User: The target is a PilZ domain-containing protein from a Planctomycetota bacterium.

Target sequence: MPRNNPETGEPQMAQNQERRRHPRTSIQDLPITLDGDTPLRVRDLSQSGACFFSETPLRMMTHVRFSFDFPLPDGSNAHAEGEGVVVRCERISPALGHYEVALFFQDLYPGSDRAIRDYLEAVA

Starting minibinder sequence: NEDLSGYDVLDVKLSDSTRERILEFIEDFEDEFGMYPPKQILANQGHKILKEFGYEPAVKEIEKHKEDGLRGELIRDENGEYWIRVYLKRPQ

Predicted starting complex, target first:
């Protein structure tokens, strides 16, 4: 198992170095904010991505700054923020004009991987 | 096609552990999103993995030329081995 320990020249045992898929969790009542704009409703979330609903289409391969404020069971919030890339955008209802958008979390700001993990563990 | 005049090309074979980490990312991405990772996403993640596994000088050289449209590329050969392509600017 690799380690993330700089003193030995091997990566320290990364806390999440398991070769595991990132399961998607269906989410109720979670907003995602893109580029400081009006929050959008998340459909599902994983450690590496999210699917959310948008009133307007987002172009494939668009880079966005995303953020979450995750409500935790103890009543506190955990903040996550990063840079994401749009990898899917599908129209889900012609009558509603809504789109489902999939975002890959390309770069997470410090502490954001922990915040996402803690939230996903709390809601599972 | 990028214009490669003025550049030398060097392909660096990746260690088995580096290759395994890249393949893990590809598998996870396909499982999550139902598609092979787009080239730019794979290159970005590959650069992070390369830095983690001690290839930072190669990554720095690749990053010098991205404004010229010359990105380092993660290459899979016909034997399933993985390489990183580095462009080295010739002195003029």
């Amino acid at each position: 198992m690799p380690r993330n320990n700089p003193e030995t020249g091997e990566p320290q045992m990364a806390q999440n170095q398991e070769r595991r898929r990132h399961p998607r969790t269906s989410i109720q009542d979670l907003p995602i904010t893109l580029d400081g704009d009006t929050p959008l409703r998340v459909r599902d979330l994983s450690q590496s991505g999210a699917c959310f609903f948008s009133e307007t289409p987002l172009r494939m391969m668009t880079h966005v700054r995303f953020s979450f404020d995750f409500p935790l069971p103890d009543g506190s919030n955990a903040h996550a923020e990063g840079e994401g890339v749009v990898v899917r955008c599908e129209r889900i209802s012609p009558a509603l004009g809504h789109y489902e958008v999939a975002l890959f979390f390309q770069d997470l700001y410090p502490g954001s991987d922990r915040a996402i993990r803690d939230y996903l563990e709390a809601v599972a | 096609n990028e214009d490669l005049s003025g550049y030398d090309v060097l392909d660096v074979k990746l260690s088995d552990s580096t290759r395994e980490r890249i393949l893990e990312f590809i598998e996870d991405f396909e499982d999550e999103f139902g598609m092979y990772p787009p080239k730019q996403i794979l290159a970005n993640q590959g650069h992070k993995i390369l830095k983690e596994f001690g290839y930072e000088p190669a990554v720095k050289e690749i990053e010098k030329h991205k404004e010229d449209g010359l990105r380092g590329e993660l290459i899979r050969d016909e034997n399933g081995e993985y390489w990183i392509r580095v462009y080295l600017k010739r002195p003029q």

All structures and binding effects discussed here are computed rather than measured.

What happens with valine in place of the binder's Phe25?

Expert: The calculation favors it, so this mutant becomes the incumbent, the best design so far and the basis for further mutations. Phe25, in helix 1, rests against target Phe104. Valine makes no lasting target contact, but binder Gln45 now meets Phe104, which may compensate.

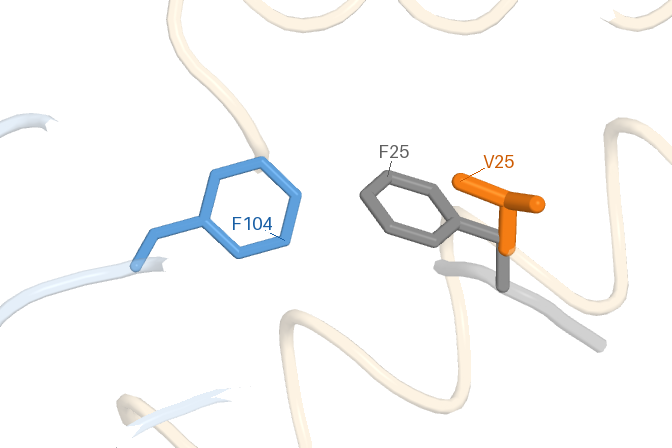
Valine (orange) in place of binder Phe25 (gray), with target Phe104 (blue). Here and below, any dashes link polar atoms that lie close in one sampled model; the text goes by what most predictions agree on, which may be fewer bonds.

User: And arginine in place of Lys48?

Expert: It is disfavored by the calculation. Either residue at this helix 2 position hydrogen-bonds to the backbone of target Gln106 and forms a salt bridge with Asp107. Binder Met35 loses contact with target Val87, but the local contacts do not explain the result.

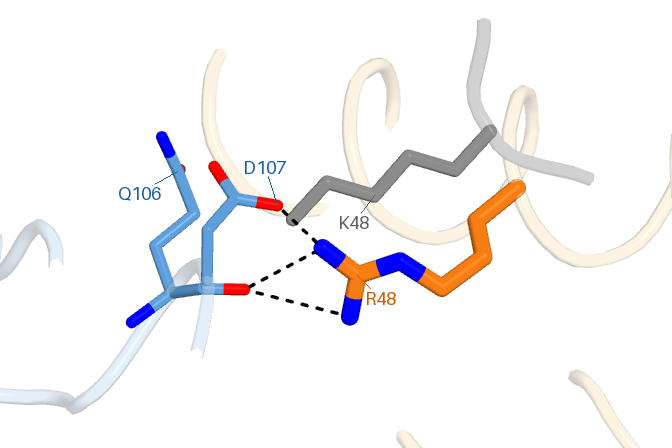
Arginine in place of Lys48, with target Gln106 and Asp107.

User: What about tyrosines in place of Glu24 and Glu67?

Expert: The pair is predicted to be very damaging, and no reliable binding pose emerges. Glu24, in helix 1, forms a salt bridge with target Arg21 that neutral tyrosine cannot supply. Glu67, in helix 3, has no stable target contact, though either mutation could contribute.

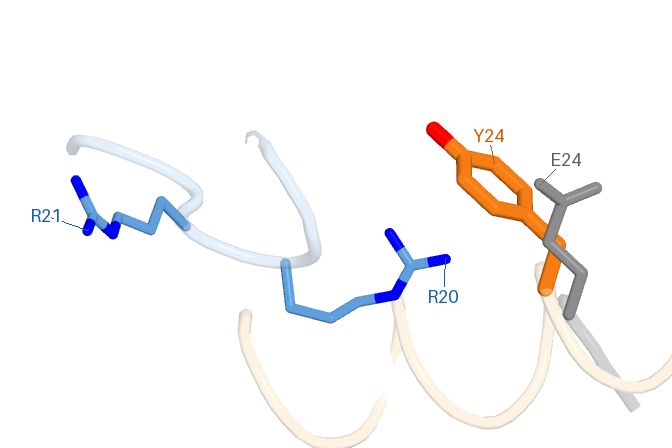
Tyrosine in place of Glu24, with target Arg20 and Arg21.

User: Leucine in place of Phe33?

Expert: The calculation strongly disfavors it and cannot place the binder with confidence. From helix 1, Phe33 nestles against target Val87, Ala102, Leu103 and Phe104. Leucine is also hydrophobic, but probably cannot cover this patch as the flat ring does.

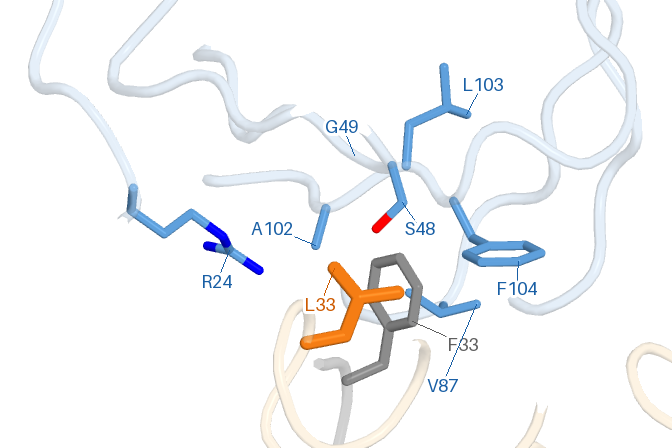
Leucine in place of Phe33, with target Val87, Ala102, Leu103 and Phe104.

User: How about threonine in place of Gln40, with valine in place of Ile41?

Expert: Together, these helix 2 mutations are predicted to be damaging. Thr40 hydrogen-bonds to target His63, Val41 retains target Val85 and Phe104, and binder Gln45 gains a hydrogen bond to the backbone of target Gln106. However, both shorter side chains lose target Met61, which may outweigh the new bonds.

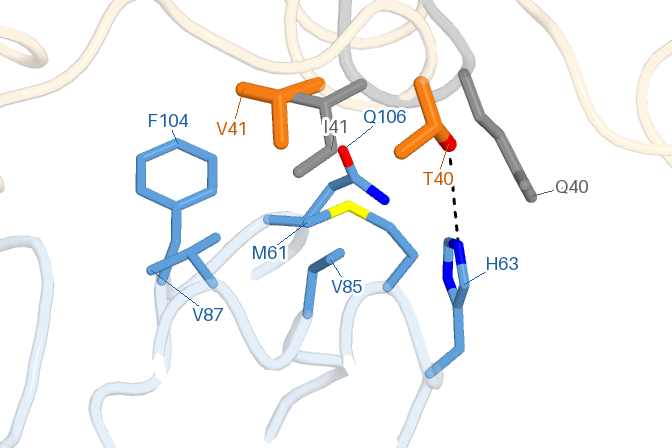
Threonine and valine in place of Gln40 and Ile41, with target Met61, His63, Val85 and Phe104.

User: Aspartate in place of Phe29?

Expert: This is predicted to be severely damaging, leaving no dependable pose. Phe29, in helix 1, lies against target Val87 and Phe104, a nonpolar surface that likely offers a charged group little in return for shedding water.

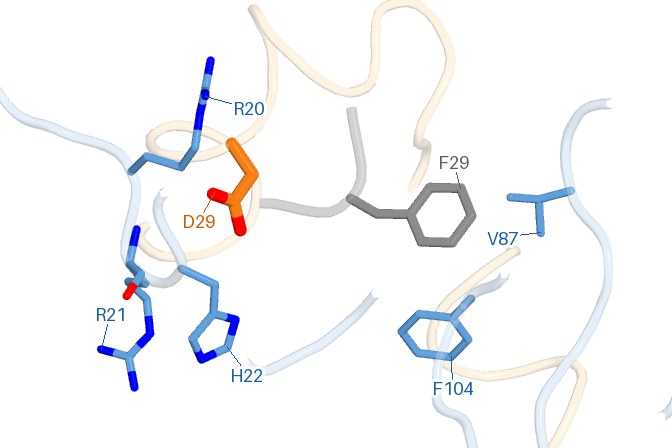
Aspartate in place of Phe29, overlaid on the earlier pose, with target Val87 and Phe104.

User: What of tryptophan in place of Phe33, plus methionine in place of Ile41?

Expert: The mutant is strongly disfavored, and its placement is uncertain. Both original residues touch target Phe104, and Ile41 also reaches target Met61 and Val85. A larger ring and a more flexible chain may fit poorly, but their effects cannot be separated.

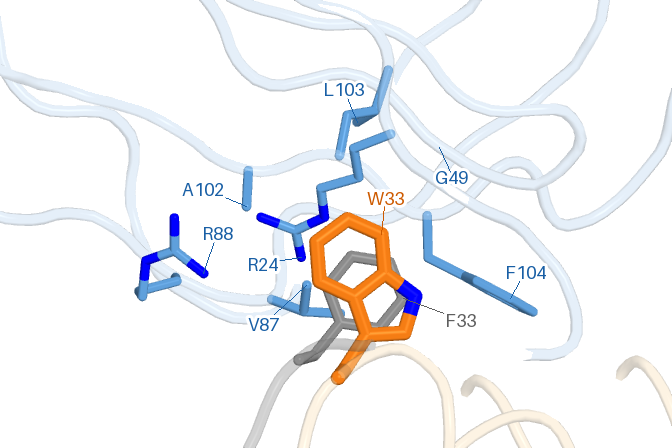
Tryptophan in place of Phe33, with target Val87, Ala102, Leu103 and Phe104.

User: Methionine in place of Phe29?

Expert: The calculation disfavors it. Methionine keeps target Phe104 but loses Val87. Binder Asp31 and Glu32 gain contacts with target Arg20, and binder Gln45 with target Gln106, while Glu32 loses its hydrogen bond to target Gly49. Methionine seems only a partial substitute for the ring.

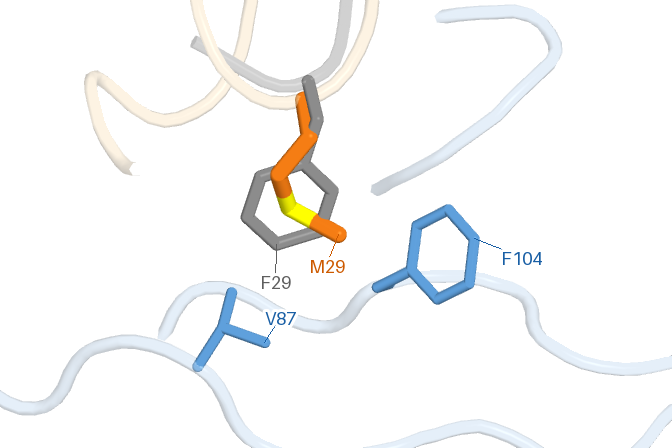
Methionine in place of Phe29, with target Val87 and Phe104.

User: And histidine in place of Phe29, with aspartate in place of Glu67?

Expert: This combination is predicted to be very damaging, with no trustworthy pose. Histidine's polar ring may suit target Val87 and Phe104 poorly. Glu67 has no persistent target contact, but its mutation cannot be ruled out as a cause.

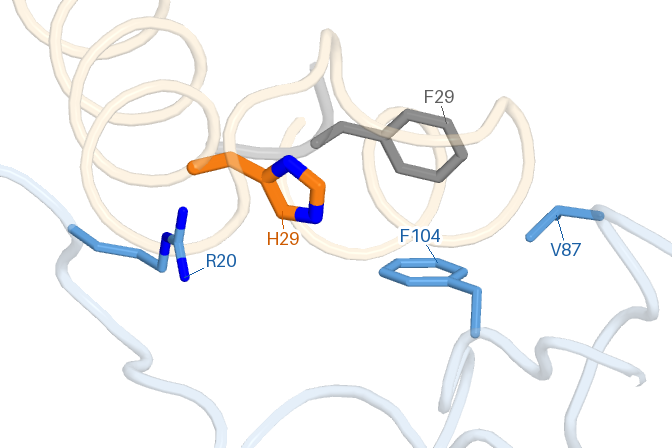
Histidine in place of Phe29, overlaid on the earlier pose, with target Val87 and Phe104.

User: Leucine in place of Asn44?

Expert: It is strongly disfavored by the calculation. Either residue at this helix 2 position touches target Gln106, and binder Gln45 gains a hydrogen bond to that residue's backbone. These contacts leave so large a penalty unexplained.

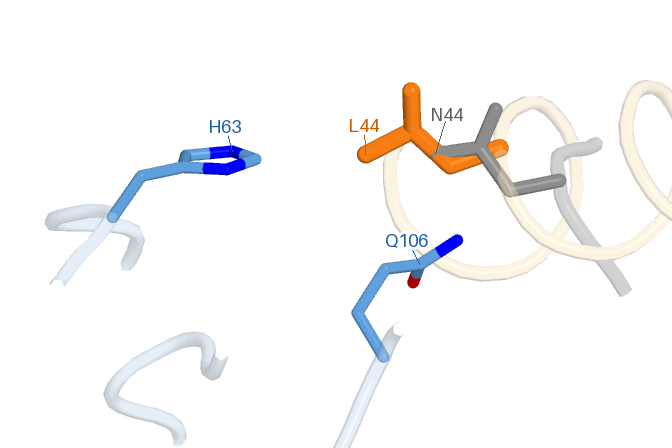
Leucine in place of Asn44, with target His63 and Gln106.

User: Aspartate in place of Glu32?

Expert: This is predicted to be advantageous, and Asp32 joins Val25 in the incumbent. The helix 1 side chain keeps its hydrogen bonds to target Ser46 and Ser48 and forms a salt bridge with Arg24, which glutamate only leans against in the previous incumbent. That pairing may outweigh losing the bond to target Gly49 and binder Met35's contact with target Val87.

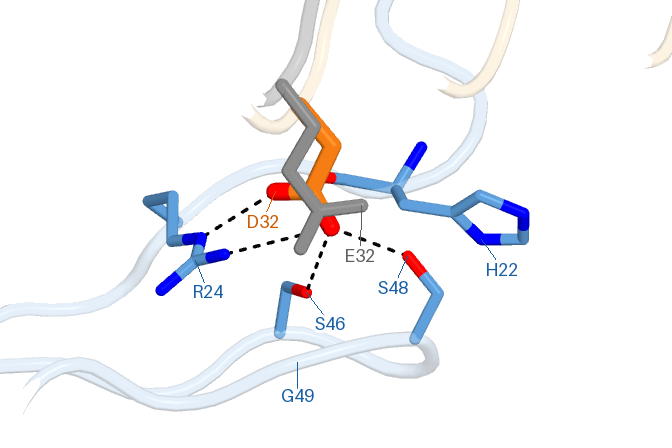
Aspartate in place of Glu32, with target Arg24, Ser46, Ser48 and Gly49.

User: What about alanine in place of Phe33, with serine in place of Asn44?

Expert: The calculation strongly disfavors this mutant, which adopts a different pose. Of the target patch under Phe33, alanine retains only Val87, while Ser44 merely grazes target Gln106 and Asp107. Lost packing at either position could be responsible.

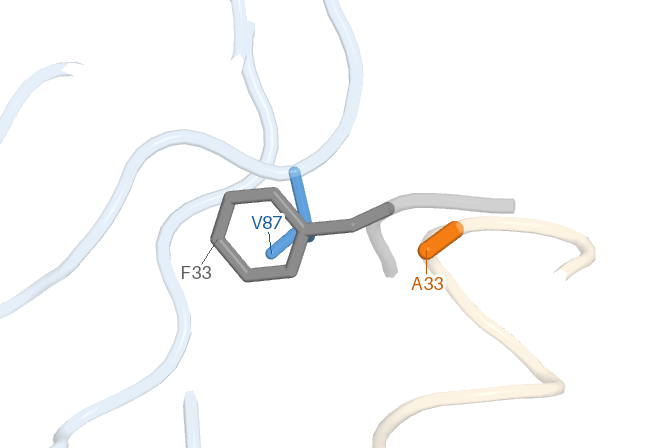
Alanine in place of Phe33, with target Val87 and the old binder overlaid on the new pose.

User: Serine in place of Asn44, with asparagine in place of Gln45?

Expert: These helix 2 mutations are predicted to be highly damaging together. Ser44 hydrogen-bonds to target Gln106, but Asn45 only brushes target Phe104, where Gln45 sits closely. The pose shifts and binder Ile41 leaves target Met61, suggesting that the shorter side chains seat the helix less well.

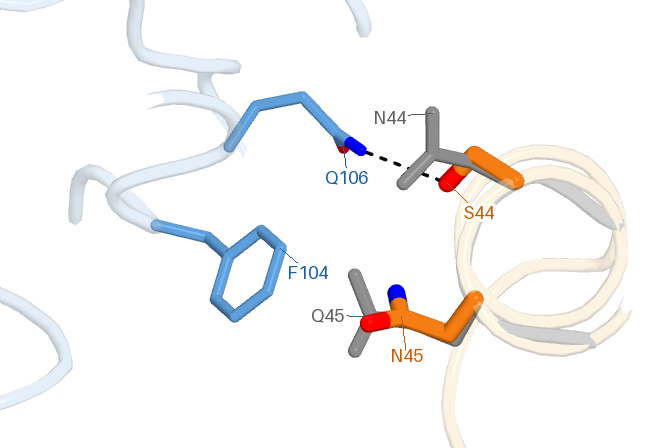
Serine and asparagine in place of Asn44 and Gln45, with target Phe104 and Gln106 and the old binder overlaid on the new pose.

User: How does methionine in place of Phe29 fare with Asp32 present?

Expert: Here it is strongly disfavored. Methionine retains target Val87 and Phe104, but the binder shifts: its Asp28 and Met35 gain contacts with target His22 and Val87, while its Lys48 loses the hydrogen bond to target Gln106. The ring may therefore help orient the binder.

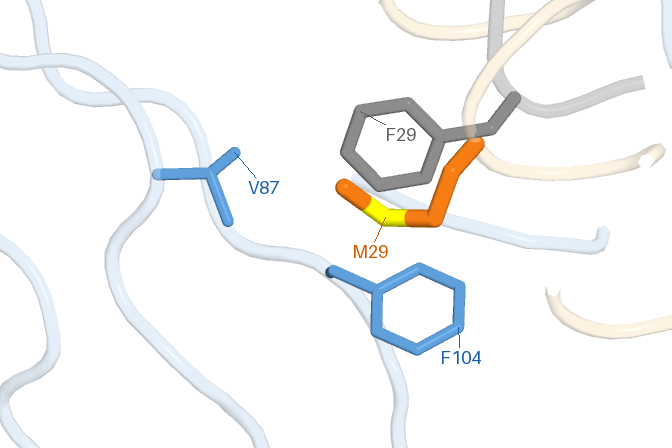
Methionine in place of Phe29, with target Val87 and Phe104.

User: Tryptophan in place of Phe33, with phenylalanine in place of Ile41?

Expert: The pair is predicted to be very damaging, and the complex cannot be modelled reliably. Both original side chains meet target Phe104, so enlarging them together may crowd that surface.

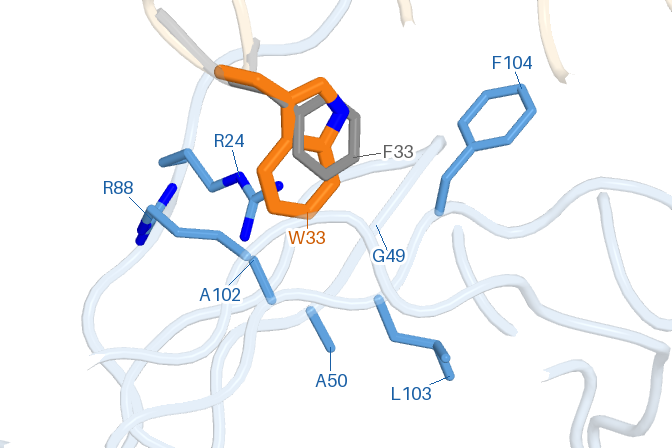
Tryptophan in place of Phe33, overlaid on the earlier pose, with target Gly49, Ala102, Leu103 and Phe104.

User: And tryptophan in place of Asp28?

Expert: The calculation disfavors it heavily. Asp28, in helix 1, only skims target Arg21 and His22, whereas tryptophan presses against both, plus Ser48 and Phe104. Binder Asp32 and Met35 also gain packing, but the pose shifts. Accommodating the ring, or losing a negative charge near Arg21, may cost more than the added contacts provide.

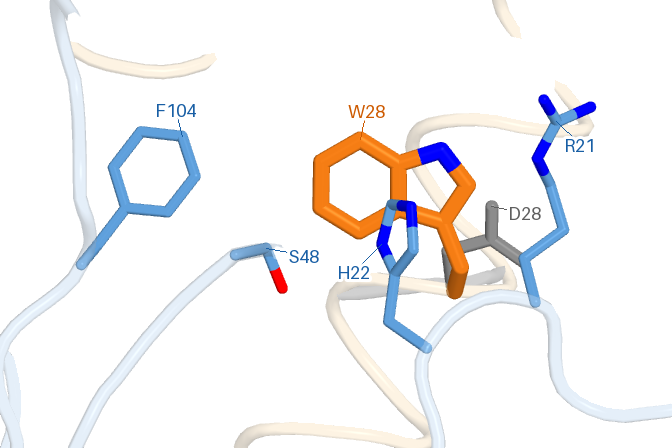
Tryptophan in place of Asp28, with target Arg21, His22, Ser48 and Phe104 and the old binder overlaid on the new pose.

User: Tyrosine in place of Pro38, with phenylalanine in place of Gln40?

Expert: This mutant is strongly disfavored and yields no convincing pose. Pro38, in the loop before helix 2, and Gln40 both touch target Met61. Two aromatic rings may be too bulky there, or the loop may need proline's rigidity.

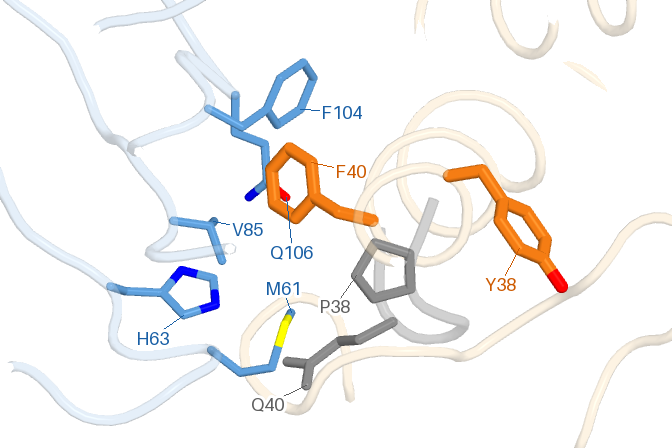
Tyrosine and phenylalanine in place of Pro38 and Gln40, overlaid on the earlier pose, with target Met61 and His63.

User: Aspartate in place of Glu20, with phenylalanine in place of Val25?

Expert: The calculation favors the pair, and both helix 1 mutations enter the incumbent. Position 20 has no lasting target contact either way. The restored Phe25 meets target Phe104 in a shifted pose, while binder Gln45 leaves Phe104 and binder Phe33 leaves target Ala102. Since valine is favored in the starting design, the preference may depend on Asp32, or the gain may come from Asp20.

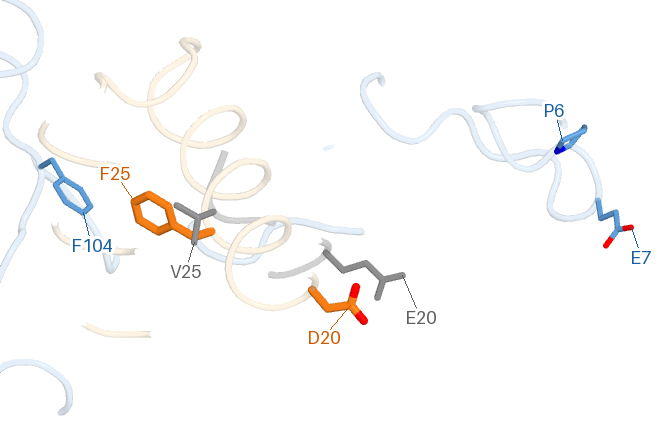
Aspartate and phenylalanine in place of Glu20 and Val25, with target Pro6, Glu7 and Phe104.

User: Tyrosine in place of Asp32?

Expert: It is predicted to be tolerated, with essentially no change, so the incumbent keeps Asp32. The salt bridge to target Arg24 and hydrogen bonds to Ser46 and Ser48 disappear. In a shifted pose, tyrosine instead lies against target Arg24, Ser46, Gly49 and Ala50 and hydrogen-bonds to Arg24, Asp44, Gly49 and Cys51. With new contacts from binder Glu24, Phe29 and Phe33, this apparently balances the loss.

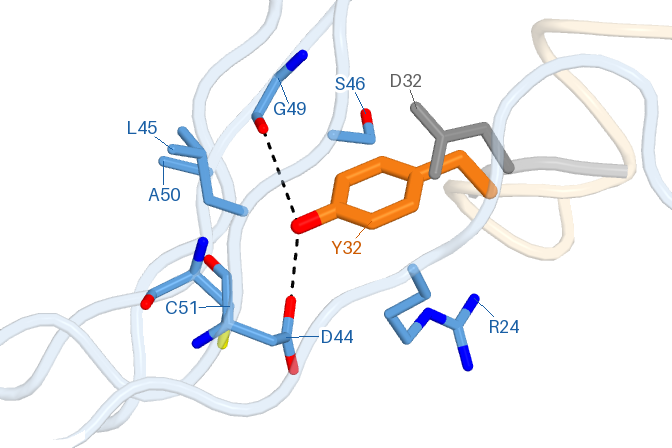
Tyrosine in place of Asp32, with target Arg24, Asp44, Ser46, Gly49 and Cys51.

User: Which design is best overall, and what does this target want from a binder?

Expert: The best predicted design is: NEDLSGYDVLDVKLSDSTRDRILEFIEDFEDDFGMYPPKQILANQGHKILKEFGYEPAVKEIEKHKEDGLRGELIRDENGEYWIRVYLKRPQ

It differs from the start only by aspartates in place of Glu20 and Glu32, yet is strongly favored over it, with a confidently modelled interface.

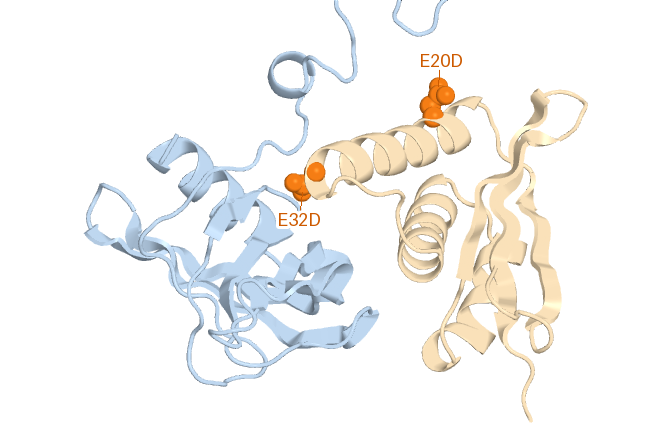
The final complex, with the target pale blue, the binder pale orange, and binder Asp20 and Asp32 as orange spheres.

The predictions favor a hydrophobic center in which binder Phe25, Phe29, Phe33 and Ile41 surround target Phe104. Phenylalanine is preferred over every alternative tried at 29 and 33, while 25 can also take valine. Binder Pro38, Gln40 and Ile41 cover target Met61 and appear worth keeping, although they are only mutated in pairs.

Around that center, the predictions favor polar partners. Position 32 does best with aspartate, facing target Arg24, Ser46 and Ser48, or with tyrosine and its alternative hydrogen bonds. Acidic binder residues Glu27 and Asp28 pair with target Arg19, and Asp28 also with target Arg21. On helix 2, Asn44 suits target Gln106, and Lys48 suits target Asp107.

The calculations argue against shrinking, enlarging or adding polarity to the central side chains at 29, 33 and 41, and against tryptophan at 28, leucine at 44 or arginine at 48. Extra contacts alone do not ensure better predicted binding.